The target is the plasmid recombination enzyme from Nitrosomonadales, and the sequence shown may be one domain of it.

Target sequence: MASSHLLRLGRVKGKNGVLEALKHNKRELQNERGTQSHIIASRSHLNYALHGDLTAQDIATHSKVQMLKAGIETPRSNCVMAVEIIFSLPIDRHSQDTRPFFSDCYEWTKQTFAGELLSFDVHLDESAPHGHALILPLIDGKMQGRDLIGNSGNLYRLINLFHRSVGVKHGLSRRDKKHLNQSERERLGRSVLNRLRGDSVQASAIWAWVRDAIMKDPEPCAQMLGVAVSPAPKKERHFVDIKRSKGKGAFLT

Starting binder sequence: MSLFEAYVKYLNMVIDRHIPSLFRYLKAEGLLESDEEEPSDEEEARIRRIVEEDFERLKRLEEQ

Predicted structure:
Amino acid sequence: MASSHLLRLGRVKGKNGVLEALKHNKRELQNERGTQSHIIASRSHLNYALHGDLTAQDIATHSKVQMLKAGIETPRSNCVMAVEIIFSLPIDRHSQDTRPFFSDCYEWTKQTFAGELLSFDVHLDESAPHGHALILPLIDGKMQGRDLIGNSGNLYRLINLFHRSVGVKHGLSRRDKKHLNQSERERLGRSVLNRLRGDSVQASAIWAWVRDAIMKDPEPCAQMLGVAVSPAPKKERHFVDIKRSKGKGAFLT
Amino acid sequence: MSLFEAYVKYLNMVIDRHIPSLFRYLKAEGLLESDEEEPSDEEEARIRRIVEEDFERLKRLEEQ
Repeated sequence: MASSHLLRLGRVKGKNGVLEALKHNKRELQNERGTQSHIIASRSHLNYALHGDLTAQDIATHSKVQMLKAGIETPRSNCVMAVEIIFSLPIDRHSQDTRPFFSDCYEWTKQTFAGELLSFDVHLDESAPHGHALILPLIDGKMQGRDLIGNSGNLYRLINLFHRSVGVKHGLSRRDKKHLNQSERERLGRSVLNRLRGDSVQASAIWAWVRDAIMKDPEPCAQMLGVAVSPAPKKERHFVDIKRSKGKGAFLT
Repeated sequence: MSLFEAYVKYLNMVIDRHIPSLFRYLKAEGLLESDEEEPSDEEEARIRRIVEEDFERLKRLEEQ
């Protein structure tokens, strides 16, 4: 079963956050603090930079200088100091030449995001191949990291754009949870409610609240009840799903 | 798994994710009294007890 993770976006905050992220991405923390258990130190020489083949300190200093030139001397503690984009391949892709994929990720990043690309580091020393892009979100004299990532709708569009632009070309697909349009969601929700026709569950003191939750997002309940979640088929030709590498924790997203 | 068991499993998941929404719902329905806009840890415990008591009532109805 294929992995479903291709693209992750994150915010880097804090006075030293950019430097710490860069030290990690450049494997400089290994020299200072020893090798973390998930890193295979004998493979770290395989890592390479598509952009920013410099020390973490040099790049972090450059970032601070650019902010200062724009008049940003003392950013607030909640300021997004960089946006990080992580591109992941399935574990079995270690046996292939991954440079064409990460080169396409690098070009896609430059074409898709405003702001200065600070670094793009490819890691081949962990269980799965992945790449880290770090972007200074200084746009028109302002730090706009929140706007660069956008809301959940924009994130979904970015993920779909990446899939069409890069993922398909390289034989990657996610096992999509179907993204139902509003009509399909309403039909599935009504089907779920019909399956719950038993009087006991409808006698719940919180039934109206539960019913509204089901209608807003019916797929989890449908899956637990065995109600069909397969609306009209889309054209899916891909046989490899990109799986989340796991996190765990039930964060709101 | 029975329909009731599947419903309870779903419900536990959705409640864990949406405690503030359920808190506001219970206040609006008069099932919980609070001057607060967001639940404290104590009020979250009260919410869970209200729901647990409701589940036990439903379970008895299901067994009839």

All structures and binding changes are computed rather than measured, and reflect how a structure prediction model rates each mutant's interface.

With the starting binder as the baseline, mutating Leu31 to Ile and Lys59 to Gln is predicted to leave binding about the same. Binder position 31 lies in a loop and only grazes target Ala205 with either side chain. Position 59, in the binder's second helix, has no lasting contact with the target before or after. Neither mutation is kept.

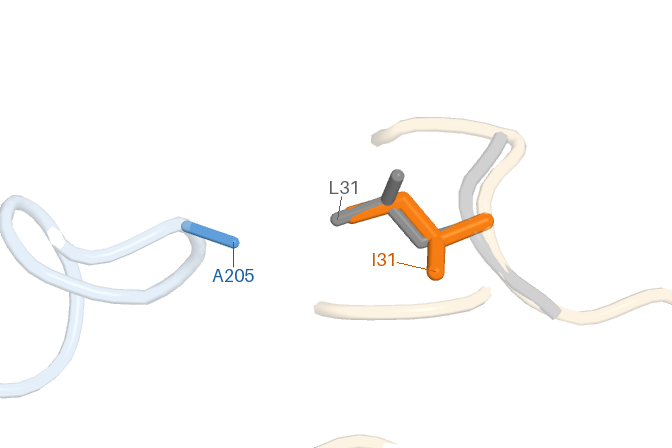
Binder Leu31 to Ile beside target Ala205, with the old side chain in gray, the new one in orange and the target in blue. Dashes in these pictures mark polar contacts in a single prediction; the text follows the consensus of the predictions, so the two can differ.

Ser21 to Ala with Asp54 to Thr is expected to hurt binding severely. In the baseline, Ser21 on the binder's first helix hydrogen-bonds to target Trp209, while Asp54 on the second hydrogen-bonds to target Ser204 and the backbone of target Ala205. Alanine has no hydroxyl, and threonine lacks the reach and charge of a carboxylate. The loss of these polar anchors is a plausible cause, but the mutant cannot be placed reliably on the target, and the two effects cannot be separated. The baseline stands.

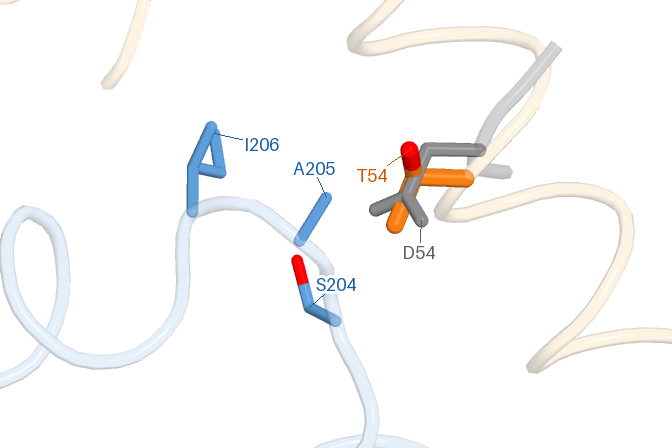
Binder Asp54 to Thr, overlaid on the baseline pose beside target Ser204, Ala205 and Ile206.

Val14 to Leu with Ile15 to Val, both in the first helix, is predicted to boost binding. Binder Val14 touches only target Trp209, whereas Leu14 also reaches target Val210 and Ala213. Position 15 stays against the same tryptophan despite losing a carbon. The longer leucine probably covers this nonpolar stretch of target helix more fully, although neither mutation is tested alone. This mutant becomes the baseline.

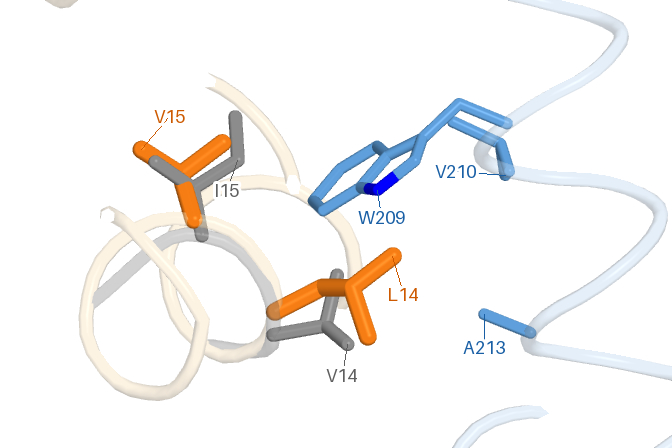
Binder Val14 to Leu and Ile15 to Val with target Trp209, Val210 and Ala213.

Little change in binding is expected from Asp41 to Lys with Leu58 to Phe, both in the second helix. Position 41 makes no persistent target contact in either form. Binder Leu58 rests on target Ala203 and Ser204, while Phe58 lies against target Ser200, Val201 and Ser204 and forms a backbone hydrogen bond with that Ser200. The ring appears to fit without offering a net advantage, and the pair is dropped.

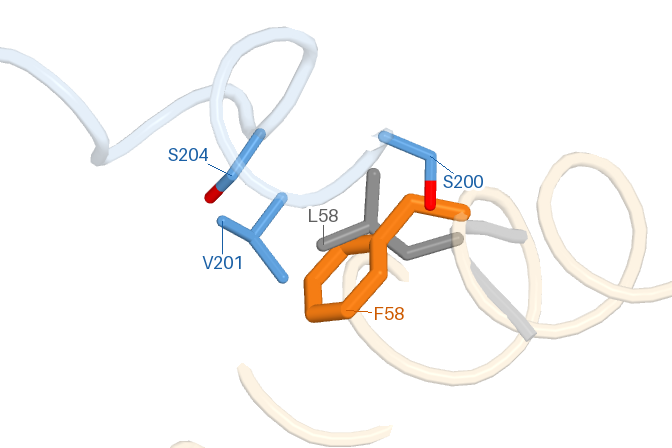
Binder Leu58 to Phe with target Ser200, Val201 and Ser204.

Lys9 to Arg, in the first helix, is predicted to be neutral. The binder's lysine lies against target Met224, whereas arginine only brushes target Met224 and Ile91. The positive charge is preserved, and close packing at this position seems to matter little. Lys9 stays.

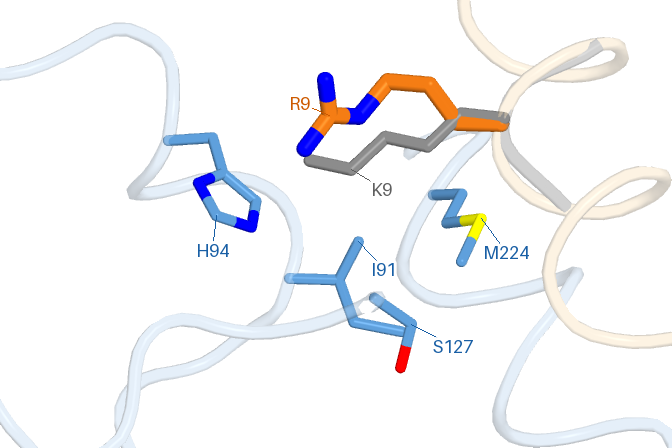
Binder Lys9 to Arg with target Ile91, His94, Ser127 and Met224.

Val51 to Leu, in the second helix, is expected neither to help nor to hurt. The longer side chain turns a glancing contact with target Ile206 into closer packing. That added nonpolar contact brings no clear predicted gain, so the baseline keeps Val51.

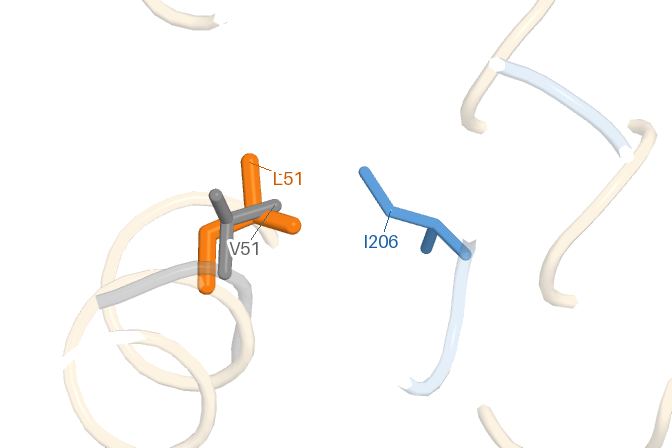
Binder Val51 to Leu beside target Ile206.

Ala6 to Trp with Val15 to Phe is predicted to diminish binding sharply. Both sit in the first helix. Binder Ala6 touches target Leu225, and the much larger Trp6 additionally meets target Leu196, Val201 and Cys221. The binder shifts, however: its Leu3 leaves target Arg195, Leu196 and Leu225, and its position 15 loses target Trp209. New contacts, including a hydrogen bond from binder Tyr7 to target Ser204, do not compensate. The added bulk likely pushes the helix out of its seat, and the mutant is discarded.

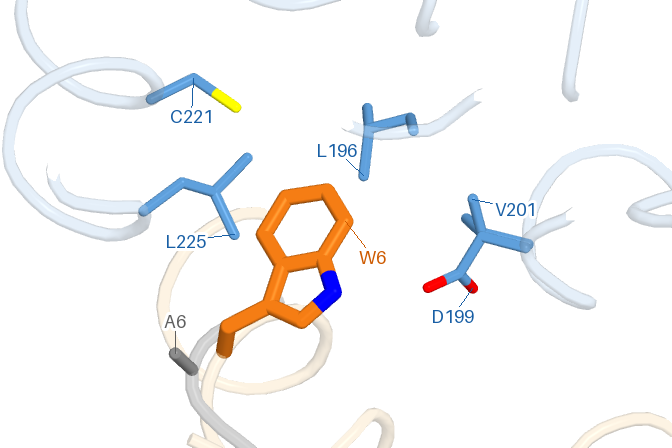
Binder Ala6 to Trp with target Leu196, Asp199, Val201, Cys221 and Leu225.

Pairing Val15 to Phe with Leu58 to Lys is expected to hurt binding. Here binder Phe15 remains against target Trp209. Lys58 keeps the leucine's contact with target Ala203 but not with target Ser204, and binder Asp54 also stops packing against that serine. The first helix gains contacts with target Pro220 and Met224. A charged side chain may suit position 58 less well than leucine or phenylalanine, though the ring at 15 may share the blame. Neither is retained.

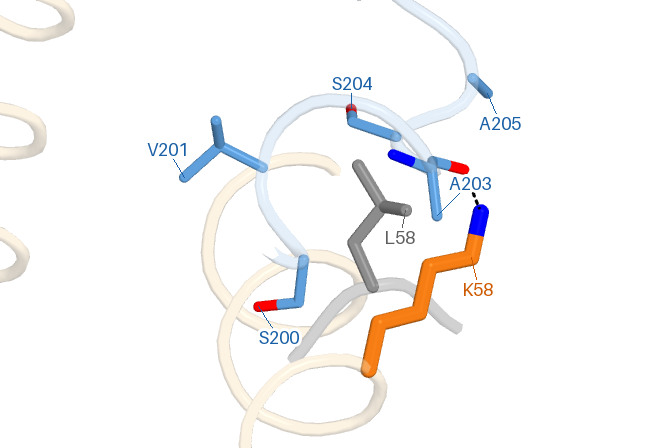
Binder Leu58 to Lys with target Ser200, Val201, Ala203, Ser204 and Ala205.

Glu62 to Arg, near the end of the second helix, is predicted to boost binding. The binder's glutamate hydrogen-bonds to target Ser200 but puts a negative charge close to target Asp199. Arginine keeps a hydrogen bond to the serine and forms a salt bridge with the aspartate, and binder Tyr7 gains contact with target Trp207. Because this mutation stands alone, the gain belongs to it, most likely through turning repulsion into attraction. Arg62 enters the baseline.

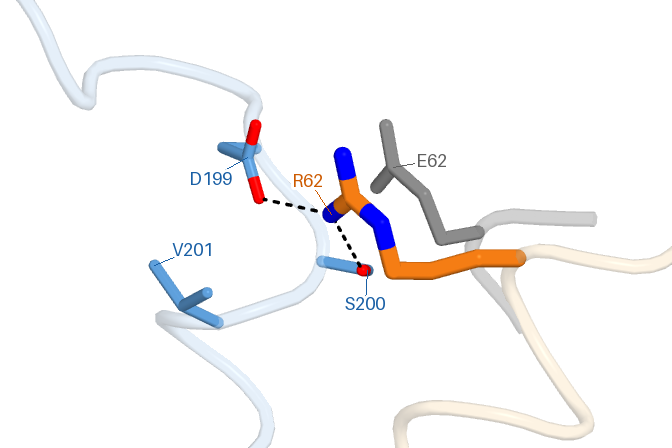
Binder Glu62 to Arg with target Asp199, Ser200 and Val201.

Predicted binding holds steady with Tyr7 to Phe and Pro20 to Asp, both in the first helix. Either ring at position 7 contacts target Leu196, Val201, Trp207 and Val210, which suggests that the hydroxyl is dispensable. Binder Asp20 and Glu38 both form salt bridges with target Arg146, while binder Val15 loses target Trp209. The new charge pairs may be offset by that loss or may simply add little. The baseline is unchanged.

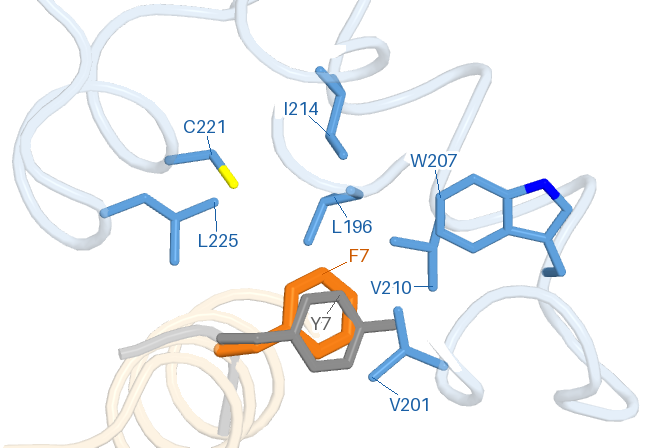
Binder Tyr7 to Phe with target Leu196, Val201, Trp207, Val210 and nearby residues.

On its own, Ala6 to Val is expected to hurt binding. Valine touches target Met224 as well as Leu225, but the binder moves, separating its Leu3 from target Leu225 and its Tyr7 from target Leu196. The pose also shifts in the mutant carrying Trp6, so this position probably needs a very small side chain for the first helix to sit close. Ala6 is retained.

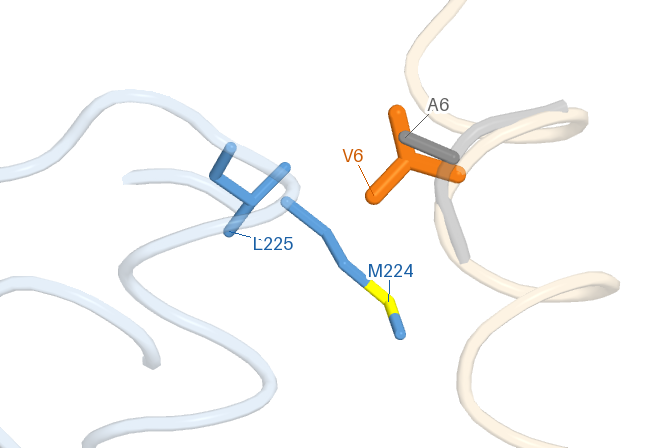
Binder Ala6 to Val with target Met224 and Leu225.

The mutant combining Tyr10 to Phe and Arg57 to Glu is predicted to diminish binding. In the first helix, Phe10 preserves the tyrosine's contacts with target Ile214, Pro220, Cys221 and Met224. In the second, Arg57 donates a hydrogen bond to the backbone of target Ala203, which glutamate cannot replace, and Glu57 finds no stable partner on the target. Binder Leu58 gains target Val201. The lost hydrogen bond is the likelier cause, though a role for the tyrosine hydroxyl is not excluded. Both mutations are set aside.

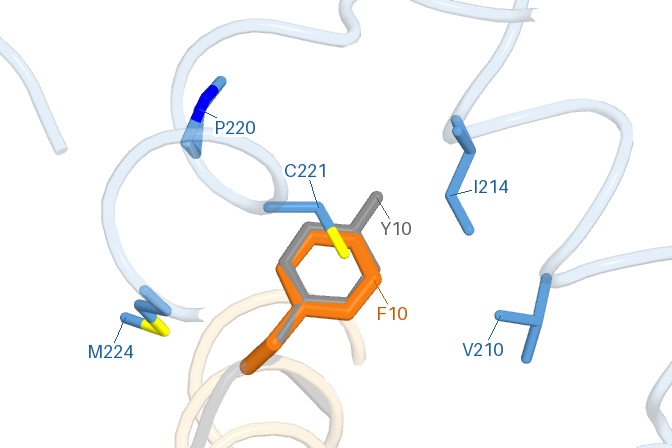
Binder Tyr10 to Phe with target Val210, Ile214, Pro220, Cys221 and Met224.

His18 to Asp with Leu61 to Glu is expected to make no real difference. His18, in the binder's first helix, lies against target Trp209, which the shorter aspartate hardly reaches. Position 61, in the second helix, has no steady partner in either form. The histidine's contact therefore seems a minor part of the packing around that tryptophan. The pair is not carried forward.

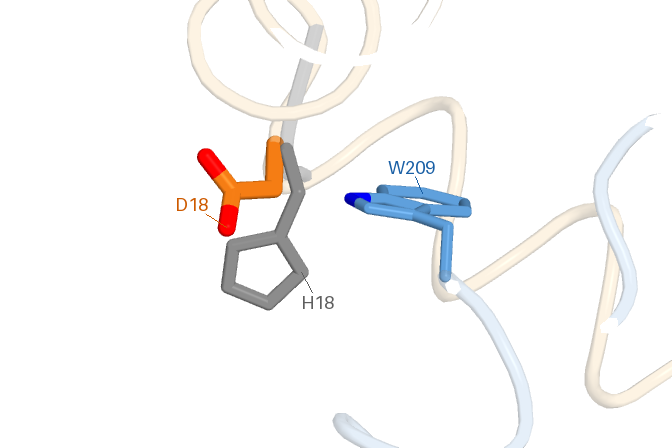
Binder His18 to Asp beside target Trp209.

Met13 to His with Asp54 to Thr is predicted to diminish binding. Position 13, in the first helix, moves from target Pro220 to target Met224. Thr54 rests on target Ile206 but gives up the aspartate's hydrogen bonds to target Ser204 and Ala205, and binder Arg57 and Leu58 both lose target Ala203. Gains elsewhere, including a hydrogen bond from binder Tyr25 to the target Ala205 backbone, fall short. Both mutants with Thr54 fare poorly, which suggests that aspartate secures this target loop, although neither isolates the mutation. The baseline remains in place.

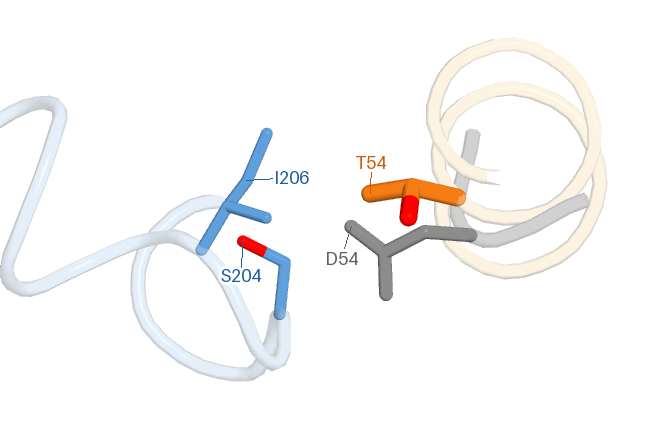
Binder Asp54 to Thr with target Ser204 and Ile206.

In the second helix, Arg46 to Glu with Arg62 to Ser is expected to hurt binding. Position 46 has no sustained target contact with either charge. Ser62 loses the salt bridge to target Asp199 and only skims target Ser200, and binder Tyr7 loses target Trp207. These changes point to position 62, where a long, positive side chain appears to do more than remove the glutamate's repulsion. Both arginines stay.

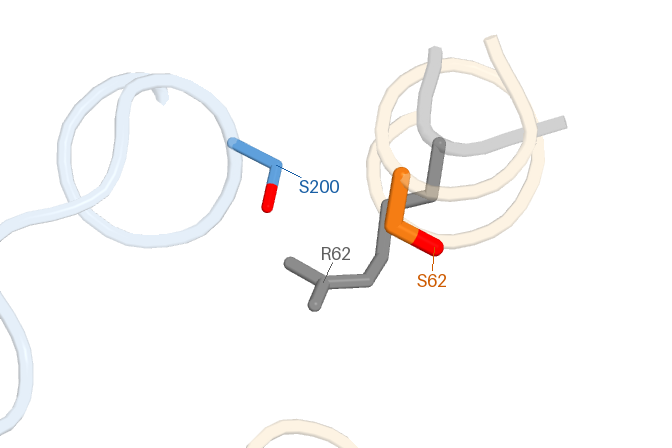
Binder Arg62 to Ser beside target Ser200.

In the first helix, Leu11 to Val with Asn12 to Ser is expected to help binding. Binder Leu11 only grazes target Ile206 and Val210, whereas Val11 settles against target Val210. Position 12 has no lasting target contact in either form. Elsewhere, binder Leu3 trades target Leu225 for Asp199, Ala6 gains target Met224, Leu58 gains target Val201, and Tyr7 loses target Leu196. The compact valine may let the helix seat better, but an indirect contribution from Ser12 is possible. Both mutations join the baseline.

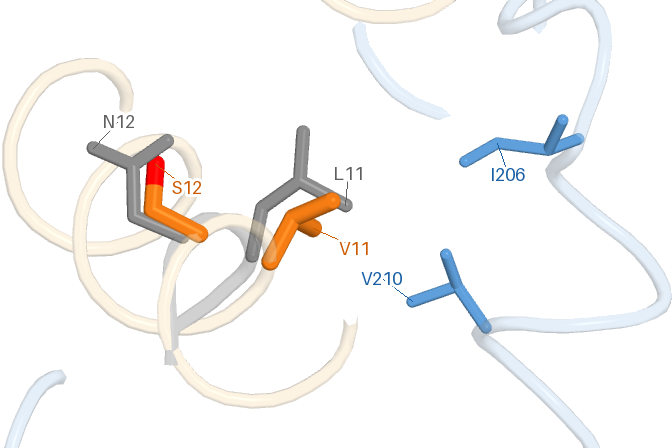
Binder Leu11 to Val and Asn12 to Ser with target Ile206 and Val210.

Met13 to Phe leaves predicted binding essentially unchanged. The ring keeps the methionine's contact with target Pro220 and adds target Met224. Binder Tyr10 gains target Val210, while binder Phe4 loses target Val201. This first-helix position seems to accept an aromatic side chain without benefiting from it, and Met13 is kept.

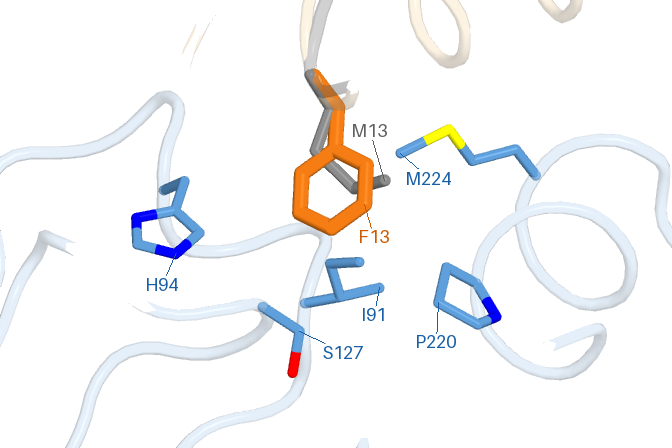
Binder Met13 to Phe with target Ile91, His94, Ser127, Pro220 and Met224.

Val15 to Pro with Tyr25 to Ser is predicted to diminish binding greatly. Binder Tyr25 spans target Ile206, Ala208 and Trp209, but serine reaches only the tryptophan, and Pro15 loses hold of the target. The pose shifts, with binder Val11 and Leu14 leaving target Val210 and binder Met13 leaving target Pro220. Proline lacks the backbone NH used in helical hydrogen bonding and may distort the first helix, while serine removes a broad packing surface. Either could account for the loss, and the mutant is rejected.

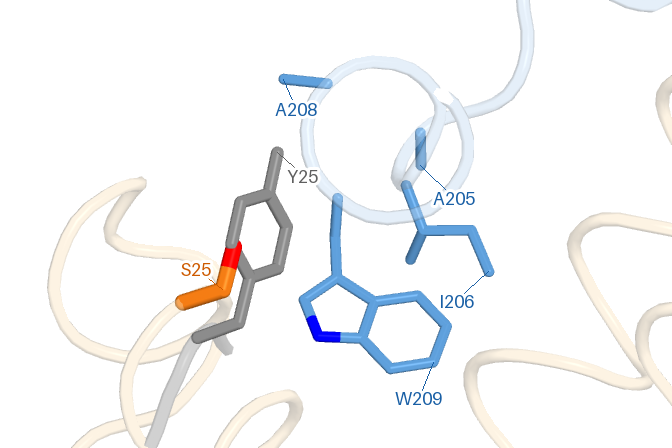
Binder Tyr25 to Ser with target Ala205, Ile206, Ala208 and Trp209.

The best design overall carries Leu11 to Val, Asn12 to Ser, Val14 to Leu, Ile15 to Val and Glu62 to Arg. Together these are predicted to boost binding greatly over the start, and the interface is modelled with confidence.

Final binder sequence: MSLFEAYVKYVSMLVDRHIPSLFRYLKAEGLLESDEEEPSDEEEARIRRIVEEDFERLKRLREQ

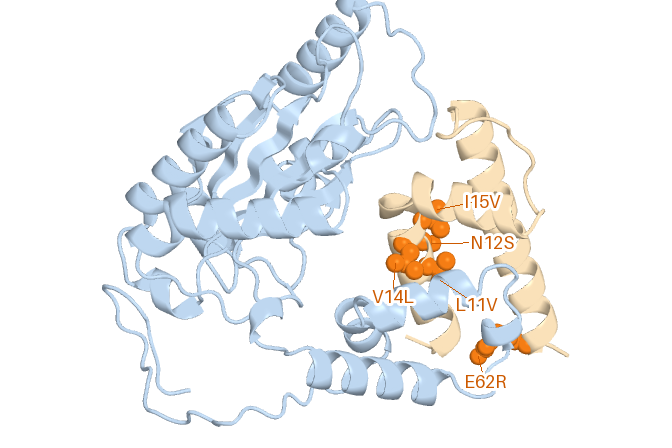
The final complex, with the target in pale blue, the binder in pale orange and side chains that differ from the start as orange spheres.

Against this target, the predictions favor a largely nonpolar first helix with closely matched side-chain sizes. Aromatic rings suit binder position 7, against target Val201 and Trp207, and position 10, against target Ile214, Pro220, Cys221 and Met224. A compact Val11 and a longer Leu14 cover target Val210. Binder Leu14, Val15, Leu22 and Tyr25 surround target Trp209, and binder Ser21 hydrogen-bonds to it.

On the second helix, the predictions favor specific polar partners: Asp54 for target Ser204 and the Ala205 backbone, Arg57 for the target Ala203 backbone, and Arg62 for target Asp199 and Ser200, with a nonpolar residue at binder position 58. They argue most directly against enlarging binder Ala6 or placing a negative charge at 62. Paired mutations also caution against phenylalanine or proline at 15, lysine at 58, a small residue at 25, and removing the hydrogen bonds at 21, 54 and 57. Extra contacts at 13, 20 and 51 bring no clear predicted benefit.